Interviewer: The target is an ExbD/TolR family protein from Stenotrophomonas, possibly just one domain.

Target sequence: DRPDPPPPIELRLDASSQLSWDGQPMAIGDLQSRLQAQASEHAGNLPELRISTDPSAEYDGMAKILAAAEATGMQRIAFVQ

Starting nanobody, numbered sequentially: QVQLVESGGGLVQAGDSLRLSCAASGRTFSTYSIGWFRQALGKEREFVAVIFSFGDSTYYTDSVKGRFTISRDNAKNTVYLQMNSLKPEDTAVYYCARLSPSGYGSGSSGDPFDYWGQGTQVTVSS

Structure prediction before any mutation:
Amino acid sequence: DRPDPPPPIELRLDASSQLSWDGQPMAIGDLQSRLQAQASEHAGNLPELRISTDPSAEYDGMAKILAAAEATGMQRIAFVQ
Amino acid sequence: QVQLVESGGGLVQAGDSLRLSCAASGRTFSTYSIGWFRQALGKEREFVAVIFSFGDSTYYTDSVKGRFTISRDNAKNTVYLQMNSLKPEDTAVYYCARLSPSGYGSGSSGDPFDYWGQGTQVTVSS
């Protein structure tokens, strides 16, 4: 039997470059470890990352999100409006 | 150690196309995600596009979507930025950079992109 995929993770970077995870604010410095925990918990069936950014957000925040996703092996990334 | 070298910049007219190349020494690009950035005179450096190591997924800043295409040629160990329909506002020094495989803040320099090329100038006249 194949397990159901885990729910997608909704990452939002707002105009002030504040990160939220499923609507809850979090420190961007914690993102990589939190994604690593997801990767470890769901090995072989990783959740989709849905990333949205305010057009005013600084590139530094987006770059950190992408680096964290790269480092943790997140394979399914969607950039949403 | 990784060294990145950009090439292909130049002076062109609005509406023209250019293709930039980012070549790596050392290990192949097939194991790294590569981004392109640009910095216009008097402005902060701005993200342009990235191609990921996994599945060759890509992401573009809004101002270049539909005009620029990032691609990878693993046989040549090179990432390209095809820039079509160039505008004067695309004038900048263009840099390629490696997305840190260790992430940020985890024993790295703390920068999400850890190795940068020297840059190549693109000038678009009206």
């Amino acid at each position: 039997d194949r397990p159901d995929p885990p729910p997608p993770i909704e990452l939002r970077l707002d105009a002030s470059s504040q990160l939220s995870w499923d609507g809850q604010p979090m420190a961007i410095g914690d993102l990589q470890s939190r994604l690593q925990a997801q990767a470890s918990e769901h090995a072989g069936n990783l959740p989709e990352l849905r990333i949205s950014t305010d057009p005013s957000a600084e590139y530094d925040g987006m770059a950190k999100i992408l680096a964290a996703a790269e480092a943790t092996g997140m394979q399914r990334i969607a950039f949403v409006q | 150690q990784v060294q990145l070298v950009e090439s292909g910049g130049g002076l062109v007219q609005a509406g023209d196309s250019l293709r930039l190349s980012c070549a790596a020494s050392g290990r192949t690009f097939s194991t790294y995600s590569i981004g392109w950035f640009r910095q216009a005179l008097g402005k902060e450096r701005e993200f342009v596009a990235v191609i990921f190591s996994f599945g060759d997924s890509t992401y573009y800043t809004d101002s270049v979507k539909g005009r620029f295409t990032i691609s990878r040629d693993n046989a040549k160990n090179t990432v390209y930025l095809q820039m079509n329909s160039l505008k004067p506002e695309d004038t900048a020094v263009y840099y390629c950079a490696r997305l840190s495989p260790s992430g940020y803040g985890s024993g790295s320099s703390g920068d999400p992109f850890d190795y940068w090329g020297q840059g190549t100038q693109v000038t678009v006249s009206s």

Designer: All structures and binding effects here are computed, not measured.

Interviewer: In the binder, V50 in CDR2 grazes target L66. Y104 in CDR3 rests on target K64 and hydrogen-bonds with target I28 and Q32. Is binding impaired by V50→I + Y104→L?

Designer: Yes, it's predicted to be impaired, with no reliable pose. Leucine lacks tyrosine's hydroxyl, but either replacement could be responsible.

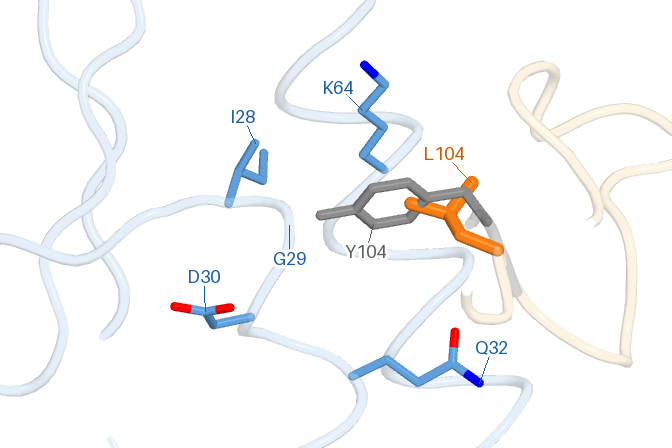
Y104→L near target I28, Q32 and K64, with the old side chain gray, the new orange and the target blue. The close-ups each come from a single predicted structure, whose polar contacts are dashed; the discussion ignores those that don't recur across predictions.

Interviewer: Binder S53 hydrogen-bonds to target E70, and P112 lies against target A63 and K64. Is S53→V + P112→K a help, a hindrance, or neither?

Designer: A large predicted hindrance, leaving the pose uncertain. Valine can't make serine's bond, and the new lysine may repel target K64.

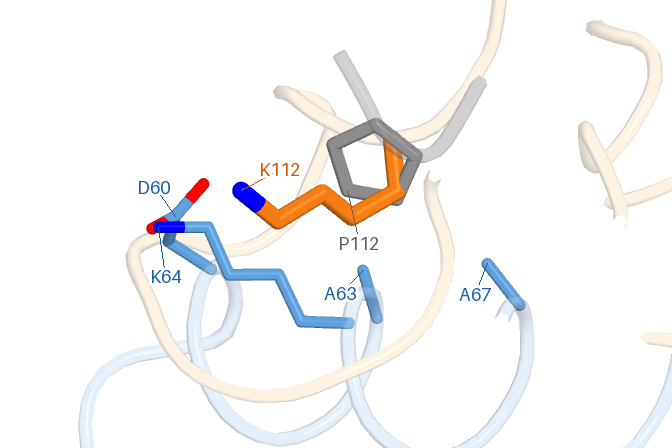
P112→K, overlaid on the parent pose, near target D60, A63 and K64.

Interviewer: The binder's Y59, in CDR2, packs against target M62 and F79. Predict the consequence of Y59→D.

Designer: Probably weaker engagement, and no dependable pose emerges. A small charged group likely suits that hydrophobic patch poorly.

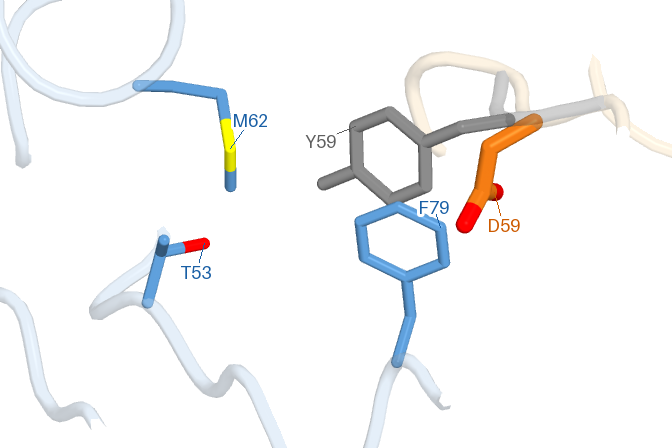
Y59→D, overlaid on the parent pose, near target T53, M62 and F79.

Interviewer: Binder T58 only brushes target F79. Does T58→S improve affinity?

Designer: No, predicted affinity is steady. Serine brushes the same residue, so the methyl seems dispensable. The parent sequence stays unchanged.

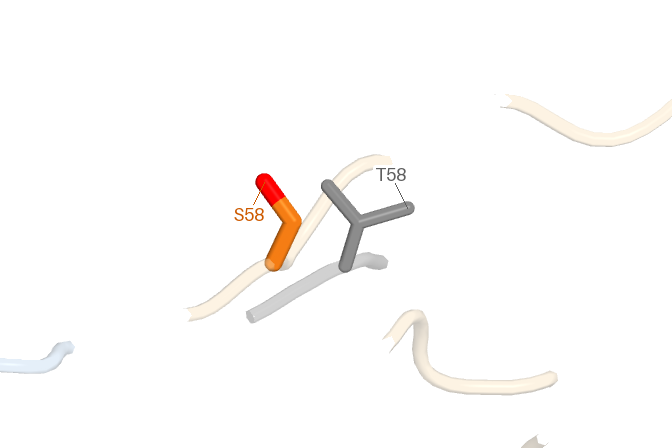
T58→S, with no target residue close enough to draw.

Interviewer: Binder Y32 in CDR1 skims target E70, while F54 in CDR2 leans on target Q75 and I77. Should I worry about Y32→R + F54→R?

Designer: No, it should greatly enhance binding, and this becomes the parent sequence. The pose shifts. R32 forms a salt bridge with target E70, while R54 hydrogen-bonds to the target backbone at E70 and M74. Binder F47 and V50 also reach target M62. Positive charge plausibly suits this acidic helix end, though the replacements share the credit.

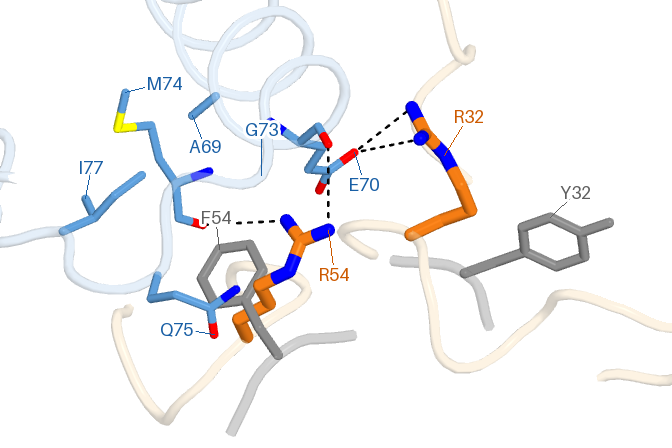
Y32→R + F54→R near target E70, M74 and Q75.

Interviewer: In CDR3, P101 grazes target A67, and D111 hydrogen-bonds to the target's own Y59. Is binding impaired by P101→V + D111→Q?

Designer: Yes, severely in the prediction, and the pose is unresolved. Losing proline's rigidity or aspartate's bond might unsettle the loop.

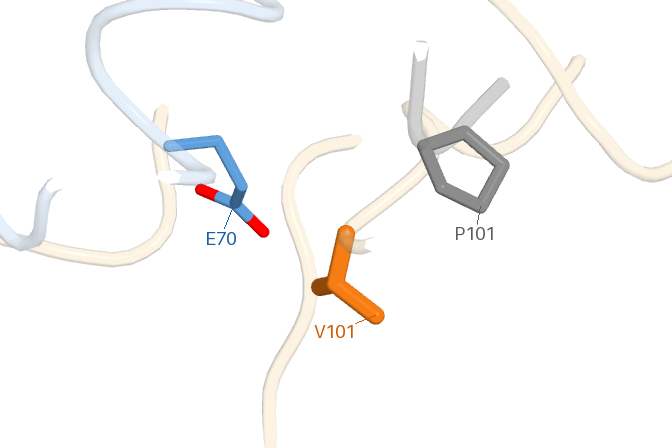
P101→V near target E70.

Interviewer: Back to binder Y59, on target M62 and F79. What's your verdict on Y59→T?

Designer: A major hindrance, as modelled. In a shifted pose, threonine touches target I77 and F79 and bonds to the I77 backbone, but leaves M62. The new bond apparently can't make up for a broad aromatic ring.

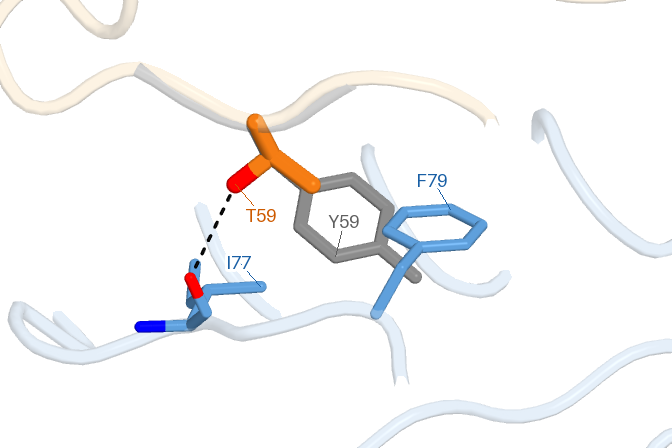
Y59→T near target I77 and F79, with the old binder overlaid on the new pose.

Interviewer: Take that same binder tyrosine, along with D111, which bonds to target Y59. Predict the consequence of Y59→R + D111→G.

Designer: Probably much weaker engagement, without a trustworthy pose. Two contacts are disturbed at once, so I can't divide the blame.

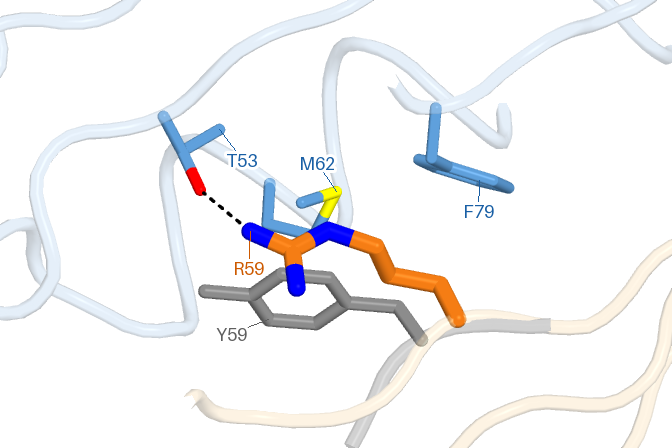
Y59→R near target T53, M62 and F79.

Interviewer: Binder R54 bonds to the backbone of target E70 and M74 and lies along G73 and Q75. Does R54→Y improve affinity?

Designer: No, predicted affinity drops sharply. Tyrosine keeps only target Q75, and binder F47 and V50 lose target M62. Arginine's several hydrogen-bond donors probably suit those backbone carbonyls better than a ring does.

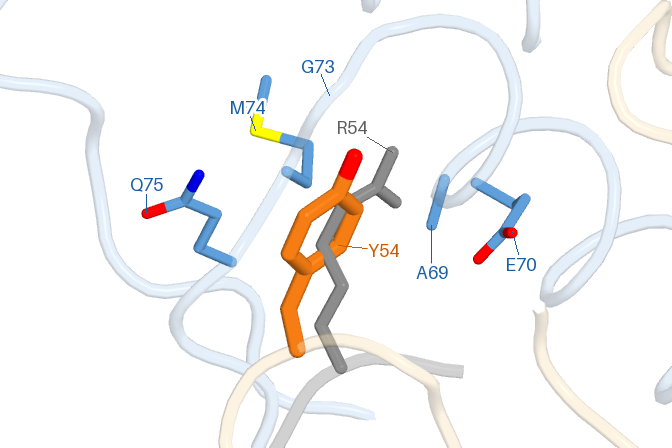
R54→Y near target E70, G73, M74 and Q75.

Interviewer: Binder T31 skims target E70, and F52 sits among target L66, A69, E70 and I77. Might T31→N + F52→L wreck binding?

Designer: Yes, binding is predicted to worsen greatly. Asparagine finds no stable partner, and leucine trades target A69 and E70 for F79. It may underfill the site, though it isn't tested alone.

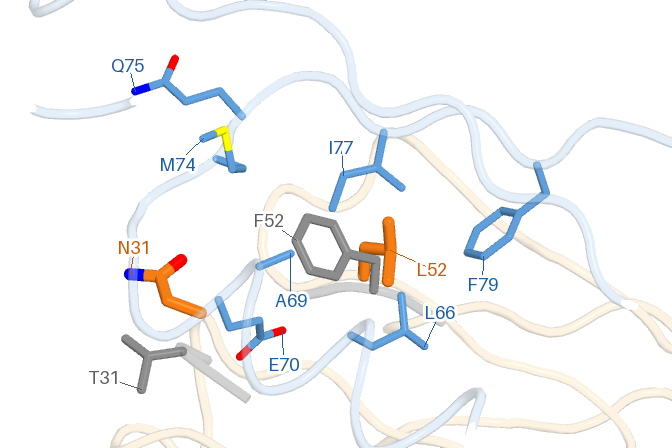
T31→N + F52→L near target L66, A69, E70 and I77.

Interviewer: Binder R32 has the salt bridge to target E70. Is binding impaired by R32→I?

Designer: Yes, the prediction is weaker. Isoleucine hardly reaches that glutamate, and binder S33 loses its backbone bond to it. Gains elsewhere don't compensate, which suggests the charge pair contributes.

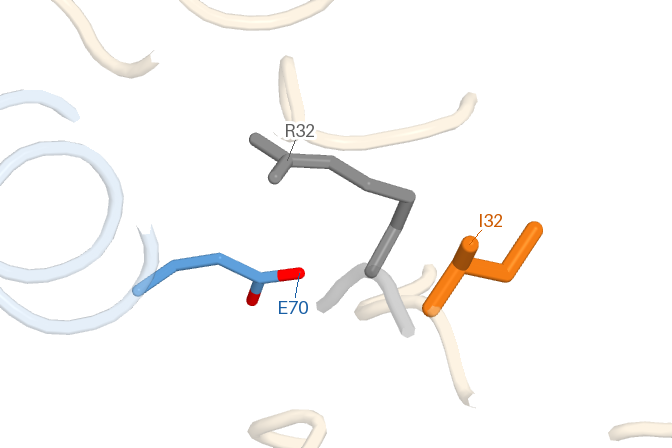
R32→I beside target E70.

Interviewer: Binder S53 bonds to target E70, and R54 to the nearby target backbone. Help, hindrance, or neither for S53→N + R54→L?

Designer: A large hindrance, by prediction. The pose moves, asparagine merely grazes target E70, and leucine rests on target G73 and Q75. Both positions lose their hydrogen bonds, the likely cost.

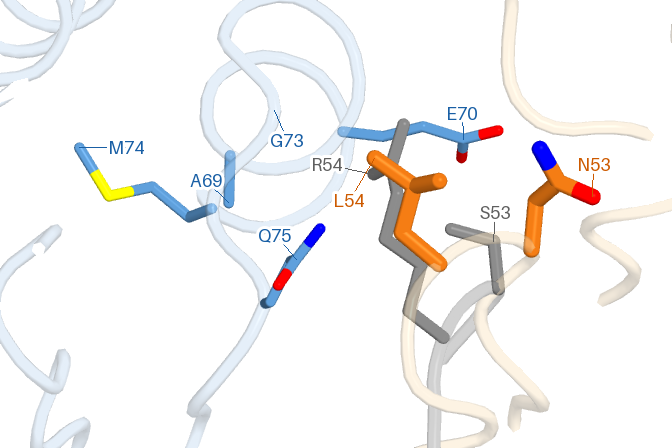
S53→N + R54→L near target E70, G73, M74 and Q75.

Interviewer: Binder F52 contacts target L66, A69, E70 and I77, while T58 brushes target F79. Predict the consequence of F52→Y + T58→S.

Designer: Probably stronger engagement, and both enter the parent sequence. Tyrosine keeps the ring's contacts and adds hydrogen bonds to the target backbone at A69, E70 and M74. S58 still only brushes the target and was neutral alone earlier, so the tyrosine hydroxyl is the likelier cause.

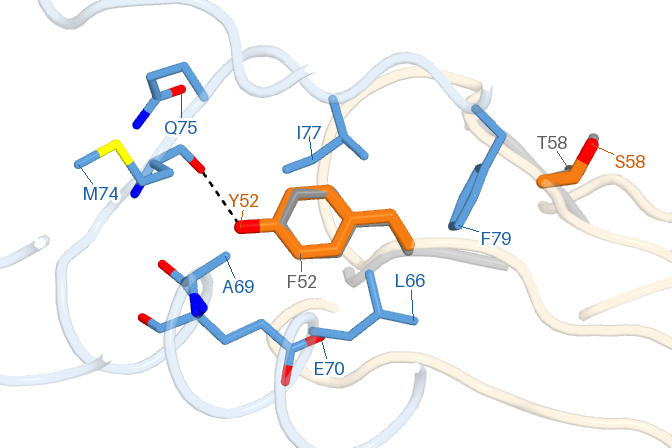
F52→Y + T58→S near target L66, A69, E70, M74 and I77.

Interviewer: Binder Y59 now covers target T53, M62 and F79, and S102 in CDR3 skims target A67. Does Y59→D + S102→A improve affinity?

Designer: No, computed affinity falls steeply, with no convincing pose. Aspartate already fared poorly there alone, though alanine may add to the damage.

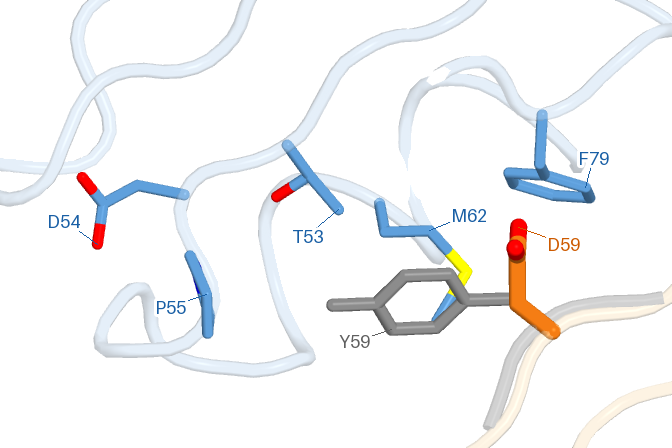
Y59→D, overlaid on the parent pose, near target T53, M62 and F79.

Interviewer: Binder Y52 has those backbone bonds, and F113 in CDR3 packs against target Y59. Should Y52→F + F113→G worry me?

Designer: Yes, binding is predicted to be far worse. Phenylalanine keeps the packing but loses the bonds, and glycine makes no lasting contact. Both losses could matter.

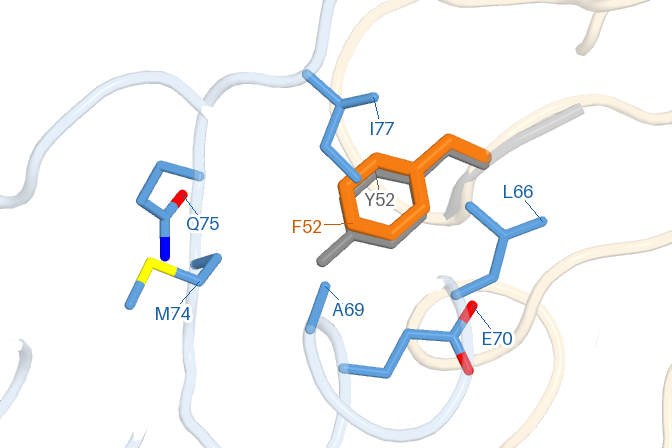
Y52→F near target L66, A69, E70 and M74.

Interviewer: Binder S100, in CDR3, makes only glancing contact with target A67. Is binding impaired by S100→G?

Designer: Not at all; it's predicted to be enhanced, so glycine joins the parent sequence. Its own contact stays marginal, but binder S102 now bonds to target Q32 and packs against A67, and binder F113 reaches target A63. Glycine's backbone freedom may let the loop settle closer.

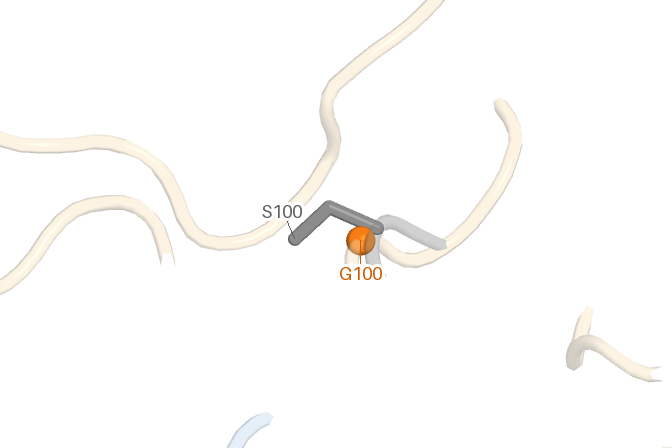
S100→G, with no target residue close enough to draw.

Interviewer: Binder Y52 packs between target L66 and I77 and bonds to the backbone of A69 and M74. Your verdict on Y52→V?

Designer: A predicted hindrance. Valine touches only target I77 and F79, and binder S57 rearranges its contacts. Valine is presumably too short to fill the site, and it has no hydroxyl.

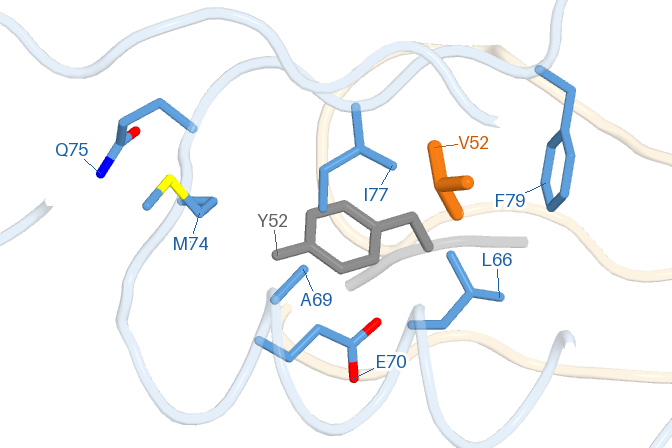
Y52→V near target L66, A69, M74, I77 and F79.

Interviewer: Binder S33 bonds to target E70 through both backbone and side chain, while S102 contacts target Q32 and A67. Predict the consequence of S33→D + S102→R.

Designer: Probably far weaker engagement, with no credible pose. Aspartate may repel the target's glutamate, and arginine may crowd its helix.

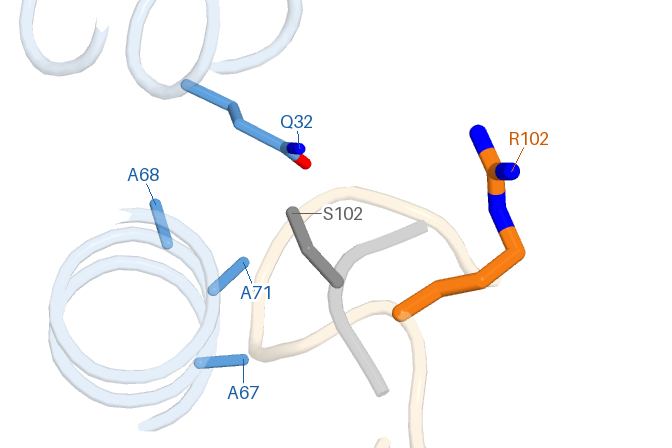
S102→R, overlaid on the parent pose, near target Q32, A67 and A71.

Interviewer: Which design comes out best?

Designer: The one carrying Y32→R + F52→Y + F54→R + T58→S + S100→G. Its modelled interface is confident, and its predicted binding is far better than the starting nanobody's.

Final sequence: QVQLVESGGGLVQAGDSLRLSCAASGRTFSTRSIGWFRQALGKEREFVAVIYSRGDSSYYTDSVKGRFTISRDNAKNTVYLQMNSLKPEDTAVYYCARLGPSGYGSGSSGDPFDYWGQGTQVTVSS

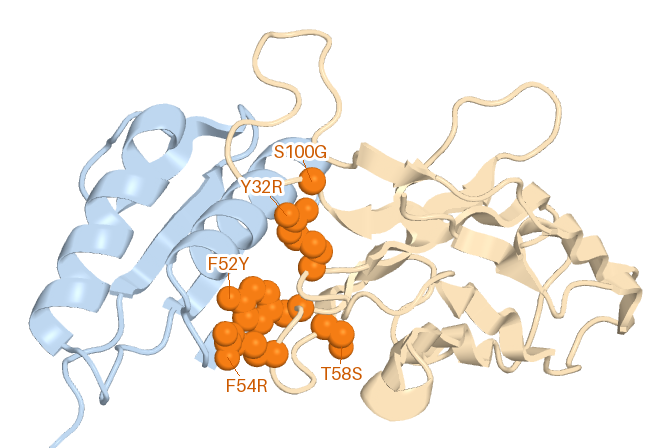
The final complex, with the target pale blue, the binder pale orange and changed side chains as orange spheres.

Interviewer: What does this target want from a binder?

Designer: The predictions favor aromatic cover for its hydrophobic surface. Binder Y59 covers target M62 and F79, while binder F37, F47 and F113 gather around target Y59. Tyrosine suits binder position 52, filling the space by target L66 and I77 while bonding to the backbone.

Around target E70, they favor serines at binder 33 and 53 and arginines at 32 and 54. The arginines' salt bridge and backbone bonds aren't evident in the final model, though, so their exact role is uncertain. In CDR3, they favor glycine at 100, with L99, S102 and P112 along the target helix and D111 bonding to target Y59.

They argue against small or charged residues at binder 59, shrinking 52, and swapping the arginines for hydrophobic or aromatic residues. Negative charge beside target E70 also looks risky, although that evidence comes only from a paired replacement.